User: What surface of the bacterial tRNA(fMet)-specific endonuclease VapC does this nanobody cover?

Target: MKLLIDANVLLDVLQNREPHVQSSSVVWKLCETEKAKGYVSALTFANLVYIMRKELEPKKIKETLDALSLIFEFSDFNVSDLTHAAELEWDDFEDALQSVTAERVHADYIITRNVRDFTKSKVVAFTPSELIARI

Starting binder: QLQLVESGGGLVQPGGSLRLSCAASGFTFSEVAMAWVRQPHGKGLEYIATINHSGSRTYYSDSVKGRFTISRDNAKNTLYLQMNSLKPEDTAMYYCARLAHILAWGDEYKGQGTQVTVSS

This is the structural model for those sequences.
């Protein structure tokens, strides 16, 4: 089972965000034990660094990336991905790029708290709780 | 009950070696990515080495790369840190922890630690 993990699911665990941390931690454990293959886009990591900038000193960023790479596989993106995402004409370009990334890595699902943002995605989006209910 | 018990610390001269151990119980050790972190006196935590659940992948901070080796024995539920070419700057309390607990940037790991002191 291959999952594209959205930033909000990672932040739930990294920042202990109630009430979501419990279900997001189950998704995290699936990836940690390799029962699921968790993909994280390079864009998602850049967003994590920006969002966590008060807790995450610049000198700790490389440590965090390397540690996350033990659990998740980071996915690059290129101009072709940007072009494909732009052609979708979604209101939120970043979410379109996540959808394109999910297709390219052959993800079975996108895991996000904001499933309504992915209603047009070819790769189905679930919340962590929705994924847990299906397995 | 989840427990992590560090051992193997001590006083050593610069250039010396130590091997730290971490005995784990109360969870399925072979399914969990693990880390070694350290806290120099009066300073914040620094994580220094990580290892995935099987031991097939590792990461080292630049401060210890080439000198320290993390390993695990899943049959014995034990995590190790081999420390070579020790420097005074390596003086700290050393803790093992589950990787997810370290990435949360909190104090939730729960080991008592083992003191390493490197001095002439």
């Amino acid at each position: 089972m291959k999952l594209l993990i959205d930033a909000n699911v990672l932040l739930d665990v990294l920042q202990n965000r109630e009430p979501h941390v419990q279900s997001s931690s189950v998704v995290w454990k699936l990836c940690e034990t390799e029962k699921a293959k968790g993909y994280v886009s390079a864009l998602t990591f850049a967003n994590l660094v920006y969002i966590m900038r008060k807790e995450l000193e610049p000198k700790k960023i490389k440590e965090t990336l390397d540690a996350l790479s033990l659990i998740f596989e980071f996915s690059d993106f290129n101009v072709s991905d940007l072009t494909h995402a732009a052609e979708l004409e979604w209101d939120d370009f970043e979410d379109a790029l996540q959808s394109v990334t999910a297709e390219r890595v052959h993800a079975d699902y996108i895991i996000t708290r904001n499933v309504r943002d992915f209603t047009k995605s070819k790769v189905v989006a679930f919340t962590p709780s929705e994924l847990i209910a299906r397995i | 009950q989840l427990q992590l018990v560090e051992s193997g610390g001590g006083l050593v001269q610069p250039g010396g070696s130590l091997r730290l151990s971490c005995a784990a119980s109360g969870f399925t050790f072979s399914e969990v990515a693990m880390a070694w972190v350290r806290q120099p006196h009066g300073k914040g935590l620094e994580y220094i080495a990580t290892i995935n659940h099987s031991g097939s992948r590792t990461y080292y901070s630049d401060s210890v790369k080439g000198r320290f080796t993390i390993s695990r024995d899943n049959a014995k539920n034990t995590l190790y840190l081999q420390m070579n070419s020790l420097k005074p700057e390596d003086t700290a309390m050393y803790y093992c922890a589950r990787l997810a607990h370290i990435l949360a940037w909190g104090d939730e790991y729960k080991g008592q630690g083992t003191q390493v002191t490197v001095s002439s």

Reply: It covers a mostly helical surface, where the target's hydrophobic Trp28, Ala67, Leu70 and Ile71 lie among acidic Glu32, Glu34, Glu63 and Asp66. All structures and binding effects here are predictions, so experiments might disagree. Numbering runs sequentially along each chain, without an antibody scheme. Each design is built on and compared with the best so far, the parent sequence.

User: How does binding shift, if at all, with Glu31→Asp, Val32→Tyr and Ala104→Asn in the binder?

Reply: Predicted binding shifts far downward. In the parent sequence, Glu31 rests against target Thr33, while Val32 and Ala104 only graze the target. The design has no reliable placement, so contacts cannot show which edit hurts.

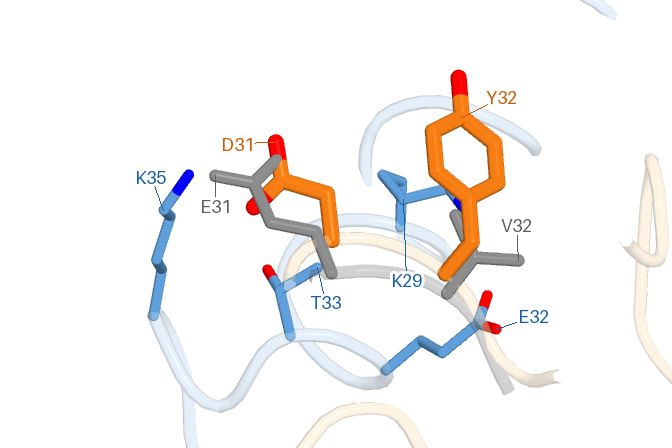
Glu31→Asp and Val32→Tyr, with old side chains gray, new ones orange, and target Lys29, Glu32 and Thr33 blue. These views use one predicted model apiece and draw its polar contacts as dashes; some don't hold up in repeat predictions, and the text doesn't count them.

User: Would His53→Asn with Arg57→Leu disrupt binding?

Reply: Yes, severe disruption is predicted. Binder His53 lies against target Glu34, and binder Arg57 hydrogen-bonds to the backbone of target Ser69. Leucine's side chain cannot make that bond, which may matter, though the new pose is uncertain.

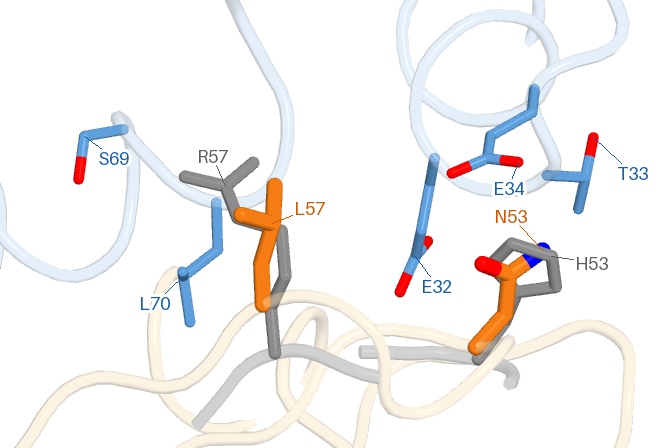
His53→Asn and Arg57→Leu with target Glu34, Ser69 and Leu70.

User: Is binding better after His53→Thr and Arg57→Lys, or not?

Reply: Not better; it is predicted to be about unchanged. Binder Thr53 meets target Glu32 instead of Glu34, and Lys57 only brushes target Leu70, without arginine's hydrogen bond. Binder Tyr59 gains contact with target Ser69, while binder Leu45 loses its backbone bond to target Lys60. Gains and losses may cancel, and the parent sequence stays.

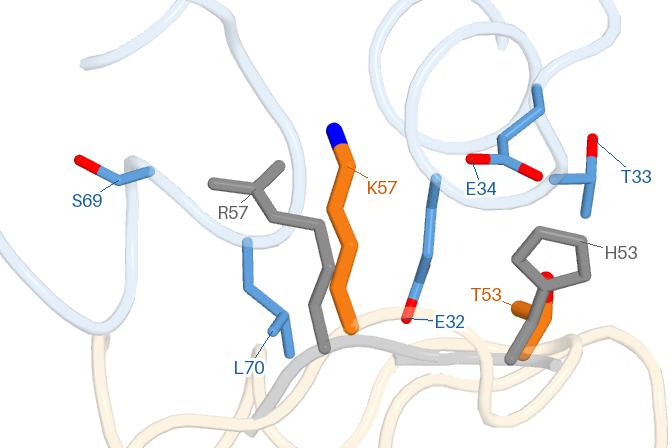
His53→Thr and Arg57→Lys with target Glu32, Glu34, Ser69 and Leu70.

User: Can you tell me how binding shifts with His53→Thr, Ala104→Asn and Trp105→Phe?

Reply: Computed binding hardly shifts, so these edits are not kept. Binder Thr53 again meets target Glu32, and Asn104, like the alanine, only skims the surface. Binder Trp105 leans on target Leu56 and Lys60, whereas Phe105 finds no steady partner, suggesting that those contacts are dispensable here.

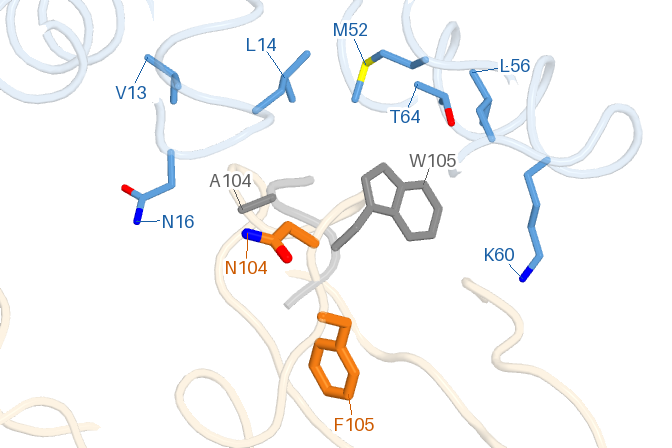
Trp105→Phe and Ala104→Asn with target Leu14, Asn16, Leu56 and Lys60.

User: Would His53→Arg with Arg57→Phe disrupt binding?

Reply: Yes, modelled binding is badly disrupted, and no dependable pose emerges. Phenylalanine at binder position 57, like leucine, has no side-chain donor for the backbone of target Ser69. That is a plausible cost, but it cannot be separated from the edit at 53.

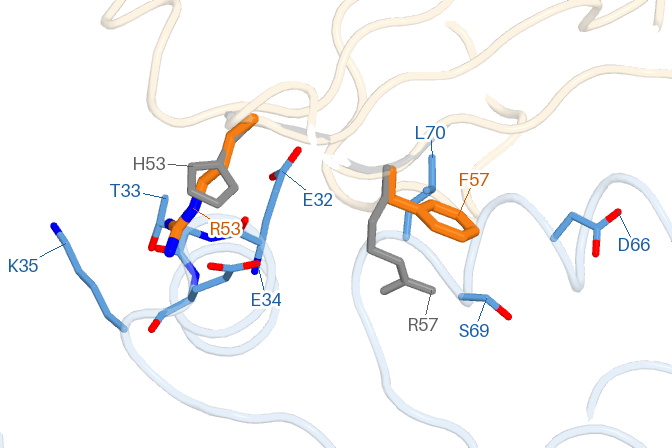
His53→Arg and Arg57→Phe laid onto the parent sequence's pose, with target Glu34, Ser69 and Leu70.

User: Is binding better after Glu31→Leu, Val32→Ala and Ile51→Leu, or not?

Reply: No, it is predicted to be worse. Binder Glu31 originally sits against target Thr33, while Val32 and Ile51 lightly touch target Glu32 and Leu70, respectively. Losing an acid near target Lys29 and Lys35 might be unfavorable, but the new contacts are too uncertain to tell.

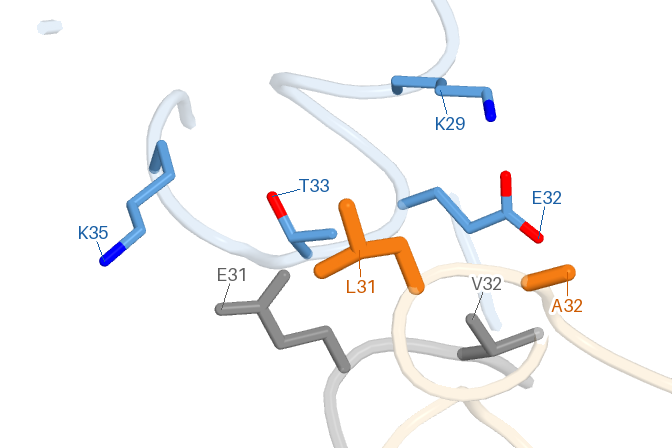
Glu31→Leu and Val32→Ala with target Lys29, Glu32, Thr33 and Lys35.

User: How does binding shift, if at all, with Ala33→Arg, Arg57→Ser and Trp105→Glu?

Reply: It shifts sharply downward in the prediction, with no trustworthy pose. Binder Ala33 nestles against target Glu32, with a backbone hydrogen bond, so arginine may crowd that spot. The other edits remove the side chains that reach target Ser69 and Leu56, and could also contribute.

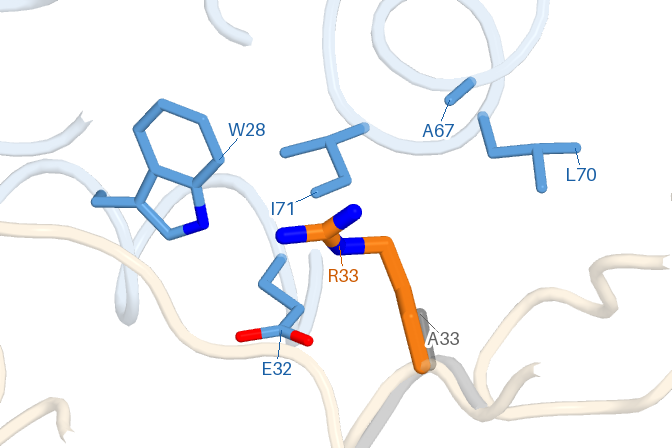
Ala33→Arg laid onto the parent sequence's pose, with target Trp28, Glu32 and Ile71.

User: Would Asn52→Tyr, Tyr59→His and Trp105→Met disrupt binding?

Reply: Yes, a large loss is expected. In the parent sequence, Asn52 grazes target Glu34 and Leu70, Tyr59 lies against target Asp66, and Trp105 against target Leu56 and Lys60. The edits add bulk at the first site and trim it at the others, but without a settled pose the cause stays open.

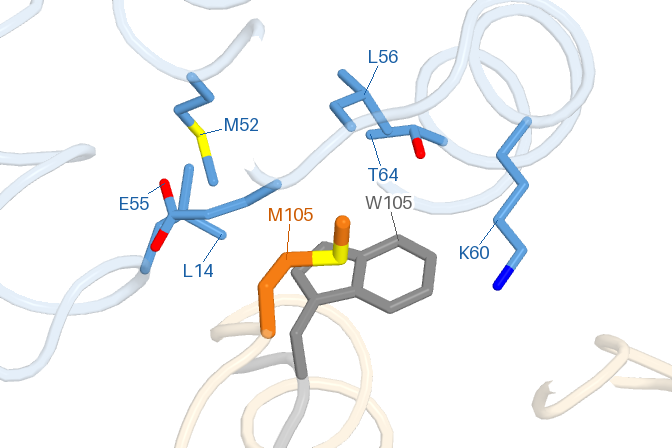
Trp105→Met with target Leu14, Leu56, Lys60 and Thr64.

User: Is binding better after Glu31→Met, Asn52→Asp and Tyr59→Asp, or not?

Reply: No, predicted binding is far worse. Binder Asn52 and Tyr59 sit by target Glu34 and Asp66, so aspartates there may be repelled. The glutamate touching target Thr33 also goes, and the design cannot be placed reliably enough to distinguish these effects.

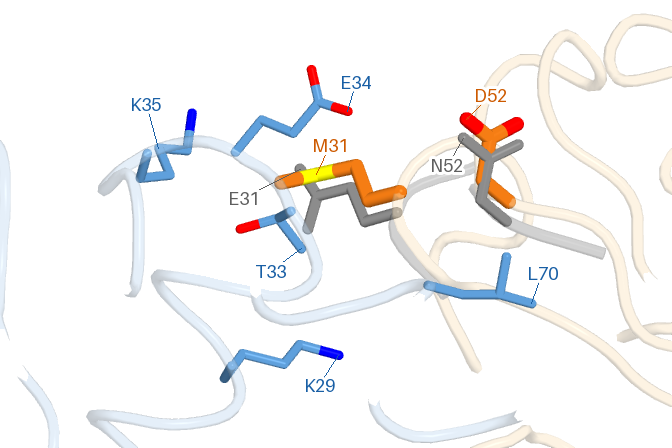
Glu31→Met and Asn52→Asp with target Thr33, Glu34 and Leu70.

User: Can you tell me how binding shifts with His53→Thr, His101→Phe and Ala104→Asn?

Reply: Predicted binding shifts upward, and this design becomes the parent sequence. Where histidine simply rests on target Glu34, binder Thr53 hydrogen-bonds to it and to the backbone of target Glu32, a role that suits a small hydroxyl side chain. Binder Phe101 and Asn104 make no steady target contact.

The pose also moves. Binder Ser54 bonds to target Glu34, and binder Arg57 adds a bond to the backbone of target Phe72 and a salt bridge to target Glu73. Binder Leu45, Tyr47 and Ala100 let go of target Lys60, Ala67 and Trp28, respectively. Thr53 also appears in the designs that come out level, so the credit belongs to the combination.

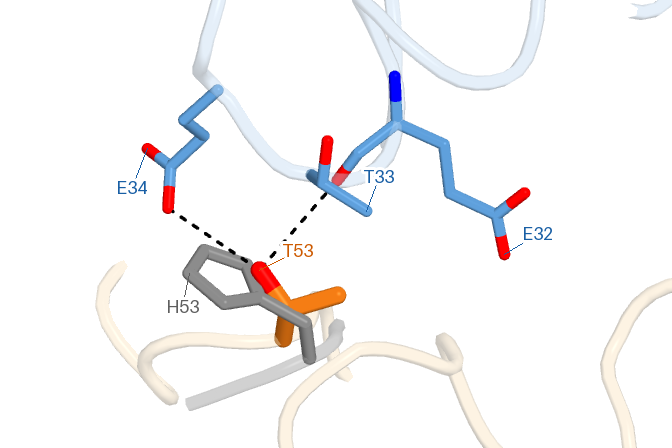
His53→Thr with target Glu32, Thr33 and Glu34.

User: Would Ala33→Val with Leu99→Tyr disrupt binding?

Reply: Yes, computed binding falls steeply. Binder Leu99 fits against target Ala67, Leu70 and Ile71; tyrosine keeps only Ala67 of these and bonds to the backbone of target Glu63. Binder Val33 touches target Glu32 and Ile71 but lacks alanine's backbone bond. The pose shifts, and binder Tyr59 leaves target Ser69 and Leu70. The added bulk seems to spoil a close hydrophobic fit.

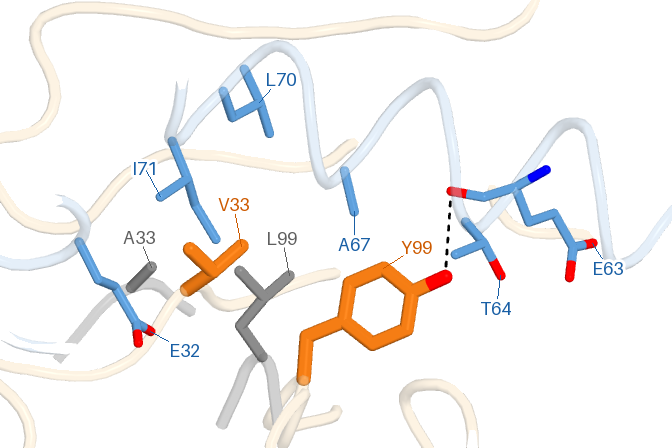
Leu99→Tyr and Ala33→Val with target Glu32, Glu63, Ala67, Leu70 and Ile71.

User: Is binding better after Ile51→Met and Ser54→Asn, or not?

Reply: No, it is expected to be much worse. Binder Ile51 only brushes target Leu70, while Ser54 hydrogen-bonds to target Glu34. The longer asparagine may not suit that bond, or methionine may disturb the nanobody's own packing; there is no credible pose to decide it.

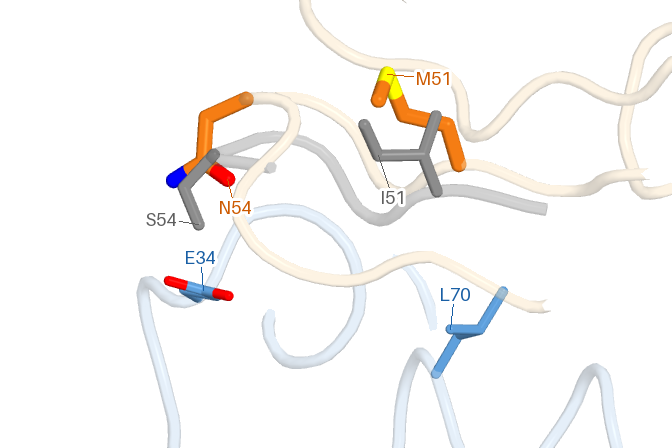
Ser54→Asn and Ile51→Met with target Glu34 and Leu70.

User: How does binding shift, if at all, with Thr50→Asp, Thr53→Ser and Trp105→Tyr?

Reply: Modelled binding shifts far downward, leaving the pose unresolved. Binder Thr50 lies against target Leu70, probably a poor neighbor for a charge. Serine at 53 keeps the hydroxyl but drops a methyl that may help it fit against target Glu32. Trp105 has no steady target contact in this parent sequence.

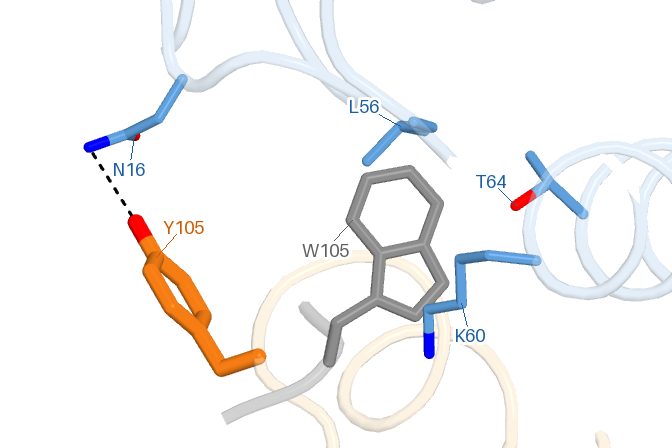
Trp105→Tyr with target Asn16, Leu56, Lys60 and Thr64.

User: Would Arg57→Lys with Trp105→Phe disrupt binding?

Reply: No, the pair enhances predicted binding, and this design becomes the parent sequence. Unlike the unengaged tryptophan, binder Phe105 settles against target Val13, Leu14 and Trp28, and binder Leu103 gains target Thr64. Binder Lys57 keeps the bond to target Ser69's backbone and the contact with target Leu70, but gives up target Phe72 and Glu73. The new hydrophobic packing plausibly outweighs those losses. Each edit also occurs in an earlier, level design, so their value seems to depend on the surrounding sequence.

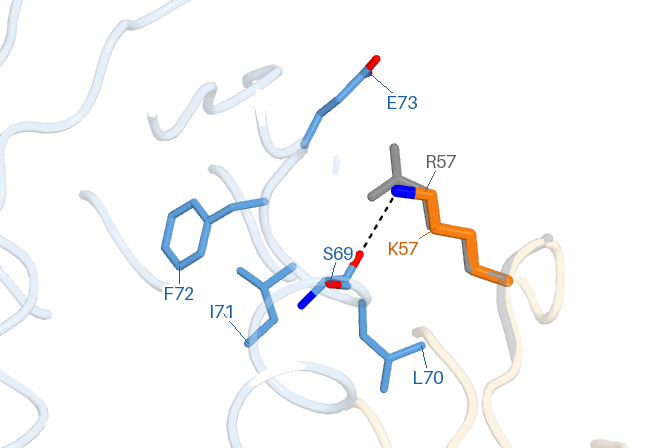
Arg57→Lys with target Ser69, Leu70, Phe72 and Glu73.

User: Is binding better after Ile102→Thr and Leu103→Asp, or not?

Reply: No, the prediction is far worse. Binder Leu103 sits among target Leu14, Trp28, Thr64 and Ala67, whereas aspartate holds none of them, probably because burying its charge is costly. Binder Ile102 rests on target Glu63, while threonine just grazes target Val13. The pose moves, and binder Tyr47 loses target Asp66.

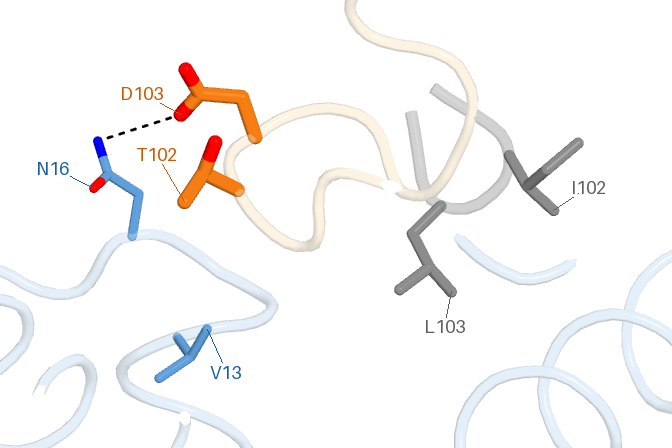
Leu103→Asp and Ile102→Thr with target Val13 and Asn16, the old binder laid onto the new pose.

User: Can you tell me how binding shifts with Val32→Tyr, Ile102→Thr and Leu103→Asp together?

Reply: It shifts far downward in the prediction. Binder Tyr32, like valine, only skims target Lys29 and Glu32, and Thr102 again leaves target Glu63. Binder Asp103 forms a backbone-to-backbone bond with target Leu14 but loses leucine's packing. As in the previous design, the shifted pose brings binder Phe101 onto target Trp28 and Ala67, apparently without making up the loss.

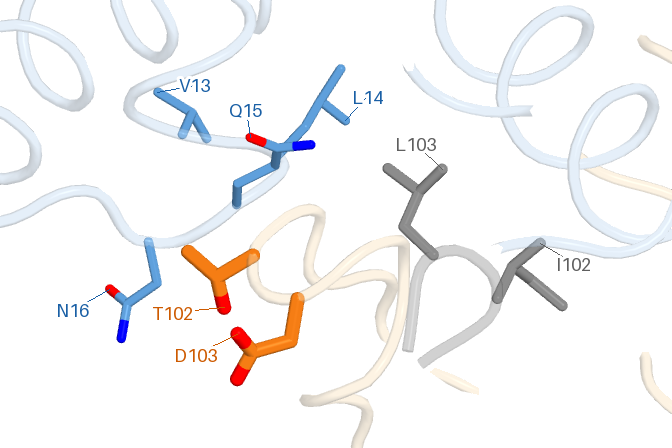
Leu103→Asp and Ile102→Thr with target Val13, Leu14 and Asn16, the old binder laid onto the new pose.

User: Which design is best overall?

Reply: The one carrying His53→Thr, Arg57→Lys, His101→Phe, Ala104→Asn and Trp105→Phe. Its predicted binding is far better than the starting binder's, and its interface is modelled with confidence.

Final binder: QLQLVESGGGLVQPGGSLRLSCAASGFTFSEVAMAWVRQPHGKGLEYIATINTSGSKTYYSDSVKGRFTISRDNAKNTLYLQMNSLKPEDTAMYYCARLAFILNFGDEYKGQGTQVTVSS

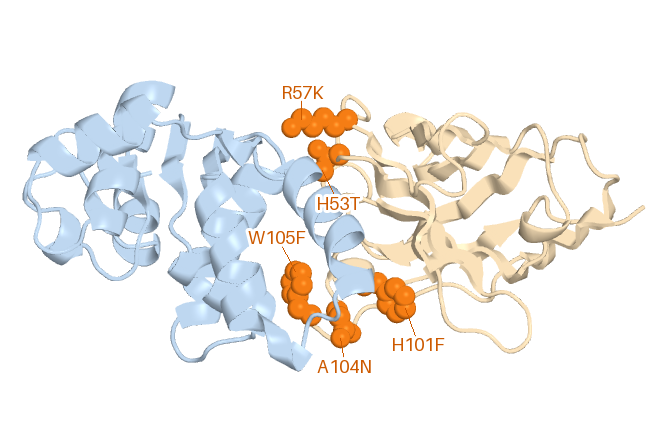
The whole final complex, with the target pale blue, the binder pale orange and side chains that differ from the start as orange spheres.

User: What does this target want from a binder?

Reply: The predictions favor a hydrophobic center: binder Leu99 against target Ala67, Leu70 and Ile71, with binder Leu103 and Phe105 over target Leu14 and Trp28. Around it, they favor a small Ala33 and a hydrogen-bonding Thr53 on the binder beside target Glu32, a long donor such as lysine or arginine at binder position 57 for target Ser69's backbone, and binder tyrosines 47 and 59 against target Asp66.

They disfavor designs with extra bulk at binder positions 33 and 99, a hydrophobic residue at 57, or aspartate at 50, 52, 59 or 103, where it would face hydrophobic or acidic target surface. Since every design combines edits, these preferences are inferences, best applied with the neighboring residues in mind.